Binder substitutions against a putative nucleotidyltransferase

The target is a putative nucleotidyltransferase from Cyanophyceae.

Target sequence: MIQSISSAQLASYRAHGQKREQERREYQLLRQQKGWFVARQSAQILKQEFRAKRVKLFGSMLYLKRIHRESDLDIAVEGLIDCQYFQAVTRLLDLSDLSVDLVQVEHINTKLLTIINQEGVDL

Starting binder sequence: SRRKVEALERLMERMVEILRQPYEPEEEDIDFDAIEEALERIVARLEEEGDPELVARGKAIQERMRELRRLFEELQAERRRRARR

Structure prediction before any mutation:
């Protein structure tokens, strides 16, 4: 049986929905700002401590509406020596509470490389 | 947290593969002290969070890293012996 909803109840539902949407948007914005801040710190570390040539941010952090509580920081790096990869990742994981997915552009497939080159943002 | 532990577990597998390559990295290329210090800080935060499964997995990662360090040092020592006349 479908319940009848009064105008007052509809207005209350709309107000609660608008508040939840605003709260979600605010969370997404704050997480994106944190993600960009940590990404820039990560790129500085990769270039200065690990002599990386280029660092890009890609993935969900670039797109406000894709961001959720489990969004990782996706970073692409060029010029990181393979034997230093573990040290680089542990250094970045130690940097903040965000989980970091670090990919070396030298070792990824062509499809992912194309996405990073087309959509990634230089840090 | 759990995602960081999973990331570190994947890294251990890749580190083994990197050390098995015929390319012989220089001793300066891997700062095991820095790695172990970072892992110690990460495990300390896991202990503060109080998830005993994650703490156990983090400590297993530390032990595996120490084992890999020993293996790397043995490979470097063997390389130095073969380089002598």
């Amino acid at each position: 049986m479908i319940q009848s909803i009064s105008s007052a109840q509809l207005a209350s539902y709309r107000a609660h929905g608008q508040k939840r949407e605003q709260e979600r948007r605010e969370y997404q914005l704050l997480r994106q700002q944190k993600g960009w801040f940590v990404a820039r710190q990560s790129a500085q570390i990769l270039k200065q401590e690990f002599r990386a040539k280029r660092v890009k941010l890609f993935g969900s952090m670039l797109y406000l509406k894709r961001i959720h509580r489990e969004s990782d920081l996706d970073i692409a790096v060029e010029g990181l020596i393979d034997c230093q990869y573990f040290q680089a990742v542990t250094r970045l994981l130690d940097l903040s509470d965000l989980s970091v997915d670090l990919v070396q552009v030298e070792h990824i497939n062509t499809k992912l490389l194309t996405i990073i080159n087309q959509e990634g943002v230089d840090l | 947290s759990r995602r960081k532990v999973e990331a570190l577990e994947r890294l251990m597998e890749r580190m083994v593969e990197i050390l098995r390559q015929p390319y012989e990295p220089e001793e300066e290329d891997i700062d095991f002290d820095a790695i172990e210090e970072a892992l110690e800080r990460i495990v300390a935060r896991l202990e503060e969070e109080g998830d005993p499964e994650l703490v156990a997995r983090g400590k297993a990662i530390q032990e595996r890293m120490r084992e890999l360090r020993r293996l790397f040092e043995e490979l470097q020592a063997e390389r130095r012996r073969r380089a002598r006349r």

Every structure and binding effect described here is predicted by computation, not measured.

In the starting binder, Arg3 on helix 1 forms a salt bridge with target Asp72. On helix 3, Ala38 rests against target Thr90 and Asp94, and Arg45 pairs with that same Asp94. What do Arg3Met, Ala38Tyr and Arg45Leu do together?

Result: The mutant is predicted to bind much more weakly, so the start remains the running best. Tyr38 keeps the alanine's partners, but Met3 only grazes target Ser99, Leu45 has no lasting contact, and binder Lys4 and Leu8 lose contacts too. Removing positive charges opposite the aspartates is a plausible cause, though the tyrosine's bulk may contribute.

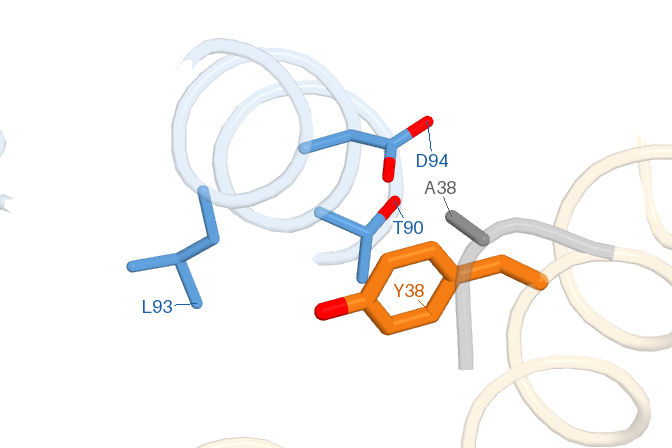
Ala38Tyr beside target Thr90, Leu93 and Asp94, with the old side chain gray, the new one orange and target residues blue. In every panel, a dashed line is a polar contact in that particular model; the text counts only contacts that most of the models share.

Binder Met15, on helix 1, lies against the ring of target Phe86. How does Met15Leu fare?

Result: It is predicted to bind more weakly and is not kept. Leu15 still meets Phe86, so the contacts do not explain the loss.

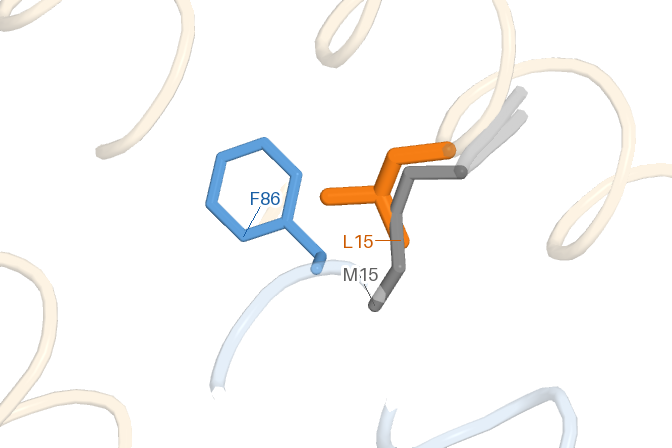
Met15Leu beside target Phe86.

On the same helix, binder Leu8 makes a hydrophobic contact with target Leu93. What follows from Leu8Val?

Result: This mutant is predicted to bind much more weakly and is dropped. Val8 hardly reaches Leu93. Valine is nonpolar too but one carbon shorter, which suggests that reach matters here.

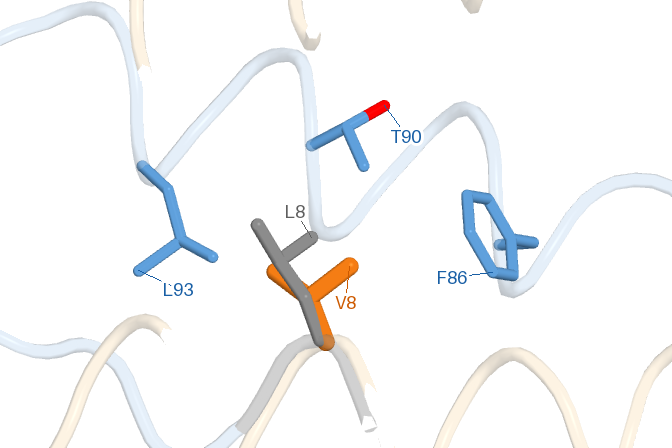
Leu8Val with target Phe86, Thr90 and Leu93.

Pro25, on binder helix 2, has no stable contact with the target. Does Pro25Val make a difference?

Result: Yes, the mutant is predicted to bind more weakly, and proline stays. Val25 touches target Cys83, while binder Ala38 loses touch with target Asp94. Replacing a rigid proline may alter how the helices sit, at a cost greater than the new contact repays.

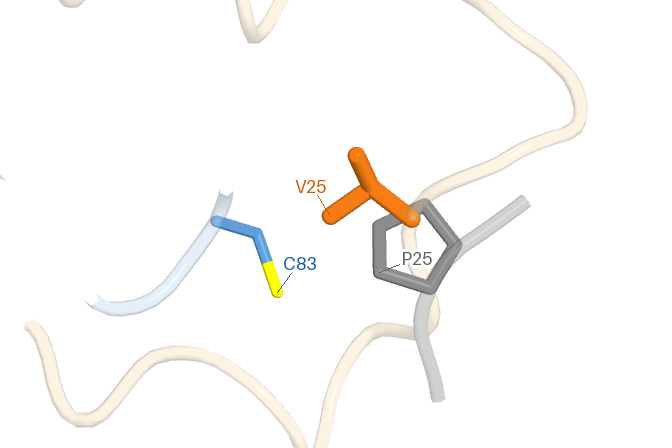
Pro25Val near target Cys83.

Binder Leu39, on helix 3, only brushes target Thr90. What happens when Leu39Glu puts a charge there?

Result: The mutant is predicted to bind about as tightly as the running best, which stays unchanged. Glu39 just brushes target Phe86, so this position probably lies too far toward the edge of the interface for the change to count.

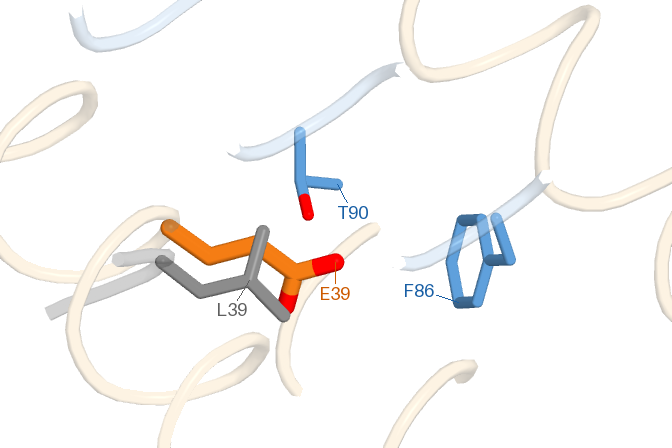
Leu39Glu with target Phe86 and Thr90.

Binder Arg3 pairs with target Asp72, Leu8 touches target Leu93, and Arg41 on helix 3 forms a salt bridge with target Asp94. What is the effect of Arg3Lys, Leu8Ala and Arg41Phe?

Result: The combination is predicted to bind much more weakly and is discarded. It cannot be placed reliably on the target, so its contacts are unknown. Shortening residue 8 is a suspect, given the valine mutant, as is removing the charge at 41.

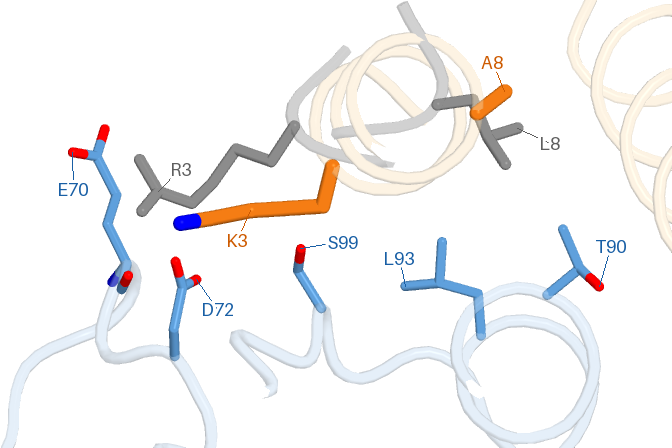
Arg3Lys and Leu8Ala, overlaid on the earlier design's pose, with target Glu70, Asp72 and Leu93.

Lys4, on binder helix 1, hydrogen bonds to the backbone of target Leu93 and Ser96 and lies along Leu93, Asp97 and Ser99. Binder Arg41 pairs with target Asp94. How do Lys4Trp and Arg41Tyr fare?

Result: This mutant is predicted to bind much more weakly, with no dependable model of the complex, and is set aside. The aromatic rings probably cannot reproduce the lysine's bonds to backbone carbonyls or the arginine's charge pairing, but the two effects cannot be separated.

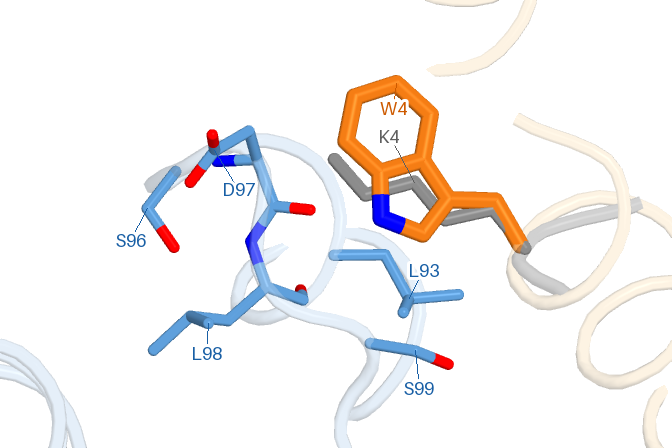
Lys4Trp, overlaid on the earlier design's pose, with target Leu93, Ser96, Asp97 and Ser99.

Binder Arg45 also forms a salt bridge with target Asp94. What does Arg45Ala do alone?

Result: The binder is predicted to bind more weakly, leaving the start as the running best. Ala45 makes no lasting target contact, and the missing salt bridge is the likely cost.

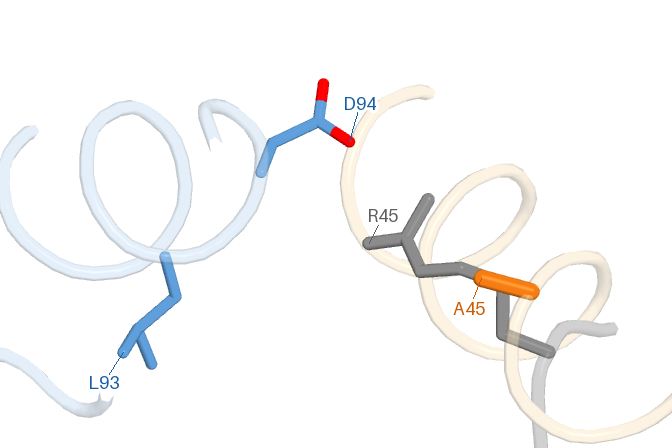
Arg45Ala with target Leu93 and Asp94.

The methyl group of binder Ala38 sits against target Thr90 and Asp94. What comes of Ala38Ile?

Result: The mutant is predicted to bind more tightly and becomes the running best. Ile38 touches the same residues, perhaps covering the target helix more fully. Binder Arg41 keeps its salt bridge to Asp94 but no longer lies against it, and Arg45 loses its bridge, which thus appears dispensable in this setting.

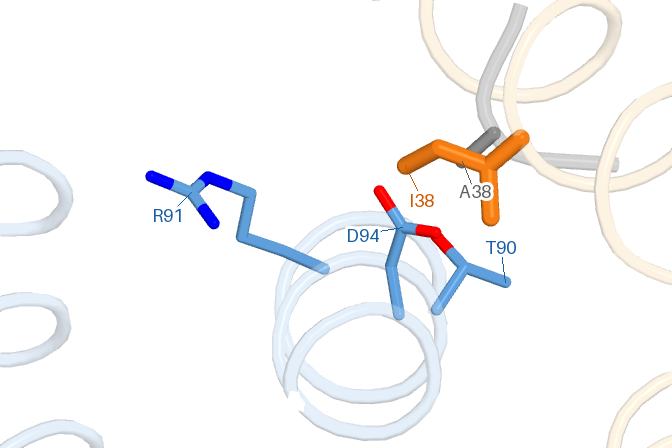
Ala38Ile with target Thr90, Arg91 and Asp94.

With Ile38 in place, binder Met15 still rests on target Phe86. How does Met15Leu fare in this background?

Result: Again it is predicted to bind more weakly, and methionine stays. Leu15 retains the Phe86 contact, leaving no evident explanation, though a branched side chain may fit these surroundings less well than a flexible one.

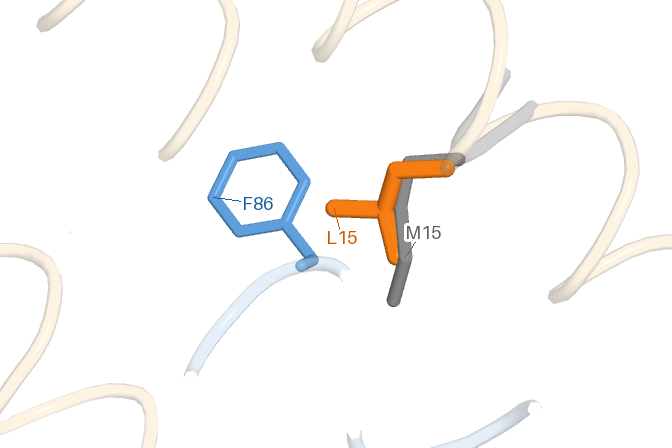
Met15Leu next to target Phe86.

Arg14, on binder helix 1, lies against target Tyr85 and hydrogen bonds to Gln104, while binder Ile38 covers target Thr90 and Asp94. What do Arg14Met and Ile38Tyr do?

Result: The mutant is predicted to bind much more weakly and is not kept. Its position on the target is uncertain. Methionine cannot donate the arginine's hydrogen bond, and tyrosine may be too bulky at 38, so either could be responsible.

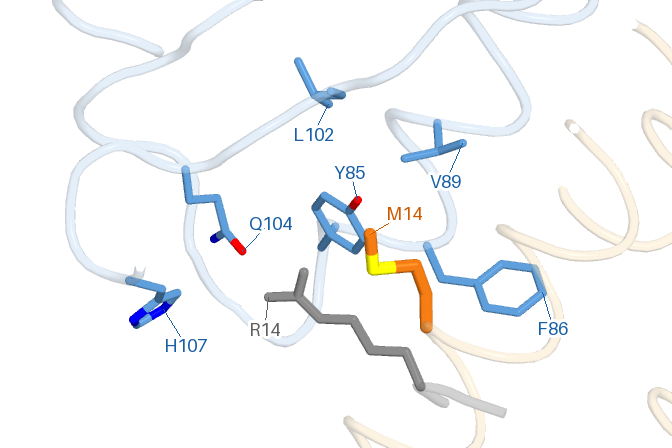
Arg14Met, overlaid on the earlier design's pose, with target Tyr85, Phe86 and Gln104.

Binder Arg14 meets target Tyr85 and Gln104, and binder Arg41 pairs with target Asp94. What about Arg14Gly with Arg41His?

Result: Predicted to bind much more weakly, this mutant is also dropped. Gly14 loses hold of the target, and His41 offers Asp94 a hydrogen bond in place of a salt bridge. Binder Lys4 and Pro25 slip from target Ser99 and Cys83, respectively. Both arginines may be missed, and glycine may also loosen helix 1.

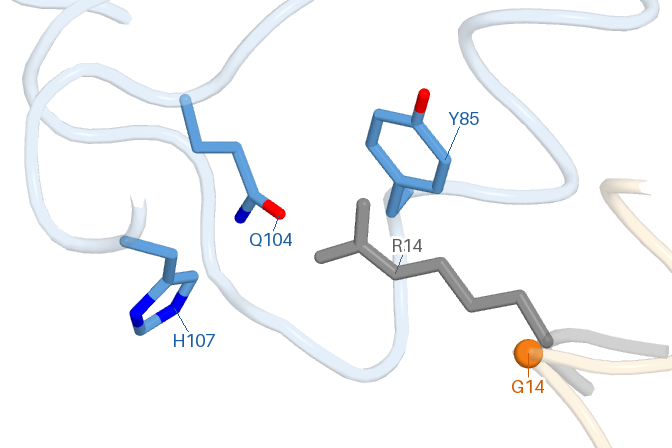
Arg14Gly with target Tyr85, Gln104 and His107.

In the running best, Asp29 on helix 2 touches target Cys83, Ile38 meets target Thr90 and Asp94, and Arg45 has no regular partner. How do Asp29Ser, Ile38Leu and Arg45Met fare?

Result: Together they give a mutant predicted to bind much more weakly, and none is retained. No trustworthy arrangement of the complex emerges, so contacts cannot show whether the new shape at 38 or the lost charges matter more.

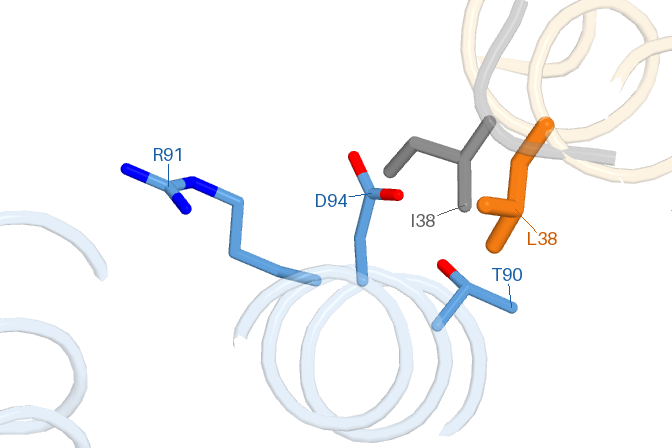
Ile38Leu with target Thr90, Arg91 and Asp94.

Binder Arg3 now touches target Glu70 as well as pairing with Asp72. Binder Lys4 bonds to the backbone of target Leu93 and Ser96 and lies along Leu93, Asp97 and Ser99. What follows from Arg3Met and Lys4Arg?

Result: The mutant is predicted to bind more weakly, so the running best stands. Met3 touches Glu70 and Ser99 but cannot form the salt bridge. Arg4 preserves the backbone bonds yet lies against only Asp97. The lost charge pair, a looser fit at 4, or both could account for this.

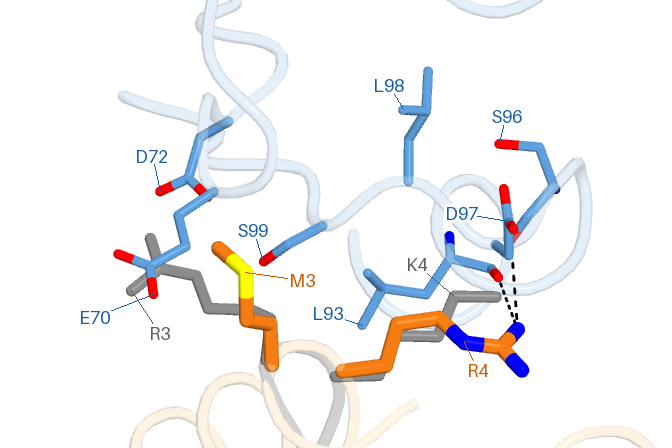
Lys4Arg and Arg3Met with target Glu70, Asp72, Leu93, Ser96, Asp97 and Ser99.

Binder Met15 contacts target Phe86, whereas Val16 on helix 1 and Glu27 on helix 2 have no persistent target partner. What do Met15Leu, Val16Ala and Glu27Tyr do together?

Result: The mutant is predicted to bind more tightly, and all three substitutions enter the running best. Tyr27 reaches target Asp82 and Phe86, Leu15 stays on Phe86, and Ala16 remains out of contact. Binder Ala7 gains a contact with target Leu93, Arg14 a hydrogen bond to target Tyr85, and Ile18 replaces Met12 against Phe86. Binder Pro25 leaves target Cys83, and Asp31 loses a backbone hydrogen bond to target Gln87. Since Met15Leu alone is unfavorable twice, its companions probably outweigh it or change its surroundings. The tyrosine ring beside Phe86 is an appealing explanation, but no mutant tests it alone.

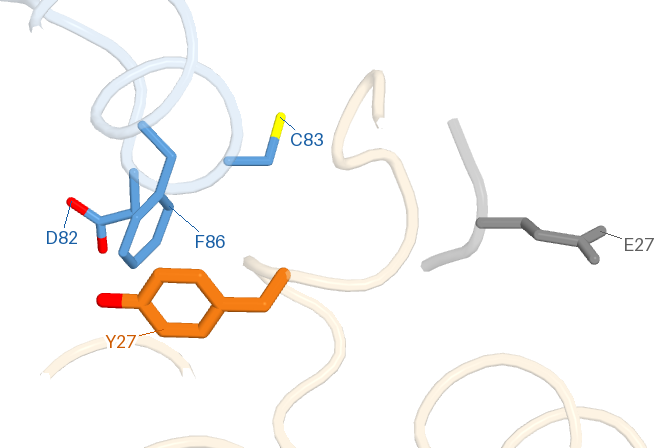
Glu27Tyr, with the old binder overlaid on the new pose, near target Asp82, Cys83 and Phe86.

Binder Asp29 now only grazes target Cys83, and Ile38 lies against target Thr90, Arg91 and Asp94. What is the effect of Asp29Glu with Ile38Ala?

Result: This mutant is predicted to bind more tightly and becomes the running best. Glu29 lies against target Ile81 and Cys83, hydrogen bonds to Gln84, and bonds through its backbone to Gln87. Ala38 keeps Thr90 and Asp94. Binder Asp31 regains Gln87 and Arg41 settles against Asp94, while the recent contacts of Ala7 and Ile18, and of Tyr27 with target Asp82, disappear. Glutamate's extra carbon may supply the reach for the new bonding. Isoleucine outperforms alanine earlier, which points toward Glu29, but the contributions are not separated in this background.

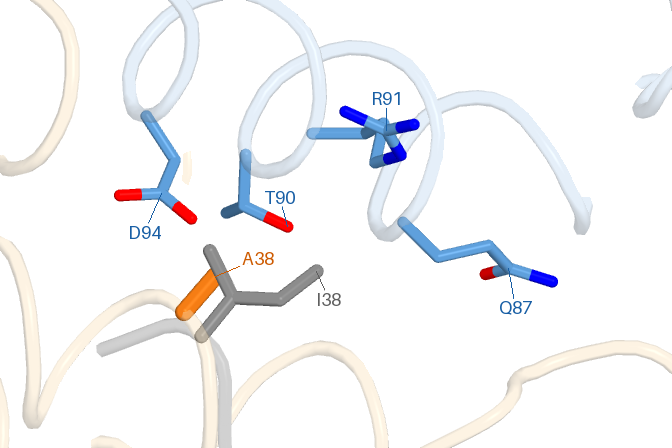
Ile38Ala with target Gln87, Thr90, Arg91 and Asp94.

This design is the best overall and is predicted to bind much more tightly than the start, with a confidently modelled interface. It carries Met15Leu, Val16Ala, Glu27Tyr and Asp29Glu, with residue 38 back at alanine.

Final binder sequence: SRRKVEALERLMERLAEILRQPYEPEYEEIDFDAIEEALERIVARLEEEGDPELVARGKAIQERMRELRRLFEELQAERRRRARR

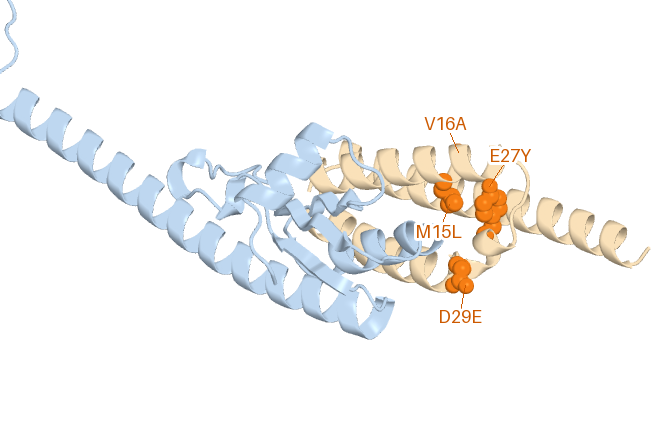
The whole final complex, with the target pale blue, the binder pale orange and side chains that differ from the start as orange spheres.

The predictions favor a nonpolar center bordered by charged and polar side chains. In the center, binder Leu8 and Ile42 cover target Leu93, while binder Leu11, Leu15 and Ile35 gather around target Phe86. At the border, they favor arginine at binder position 3 for target Asp72, lysine at 4 for the target backbone at Leu93 and Ser96, arginine at 14 for target Tyr85 and Gln104, and arginines at 41 and 45 for target Asp94, although only 45 among these is tested alone. Near target Cys83, they favor tyrosine at 27 and glutamate at 29, each introduced alongside other substitutions.

Position 38 accepts alanine or isoleucine, depending on the background, and position 39 tolerates glutamate. The predictions argue against shortening Leu8, changing Pro25 to valine, making Met15Leu by itself, or trading the positively charged border residues for uncharged ones.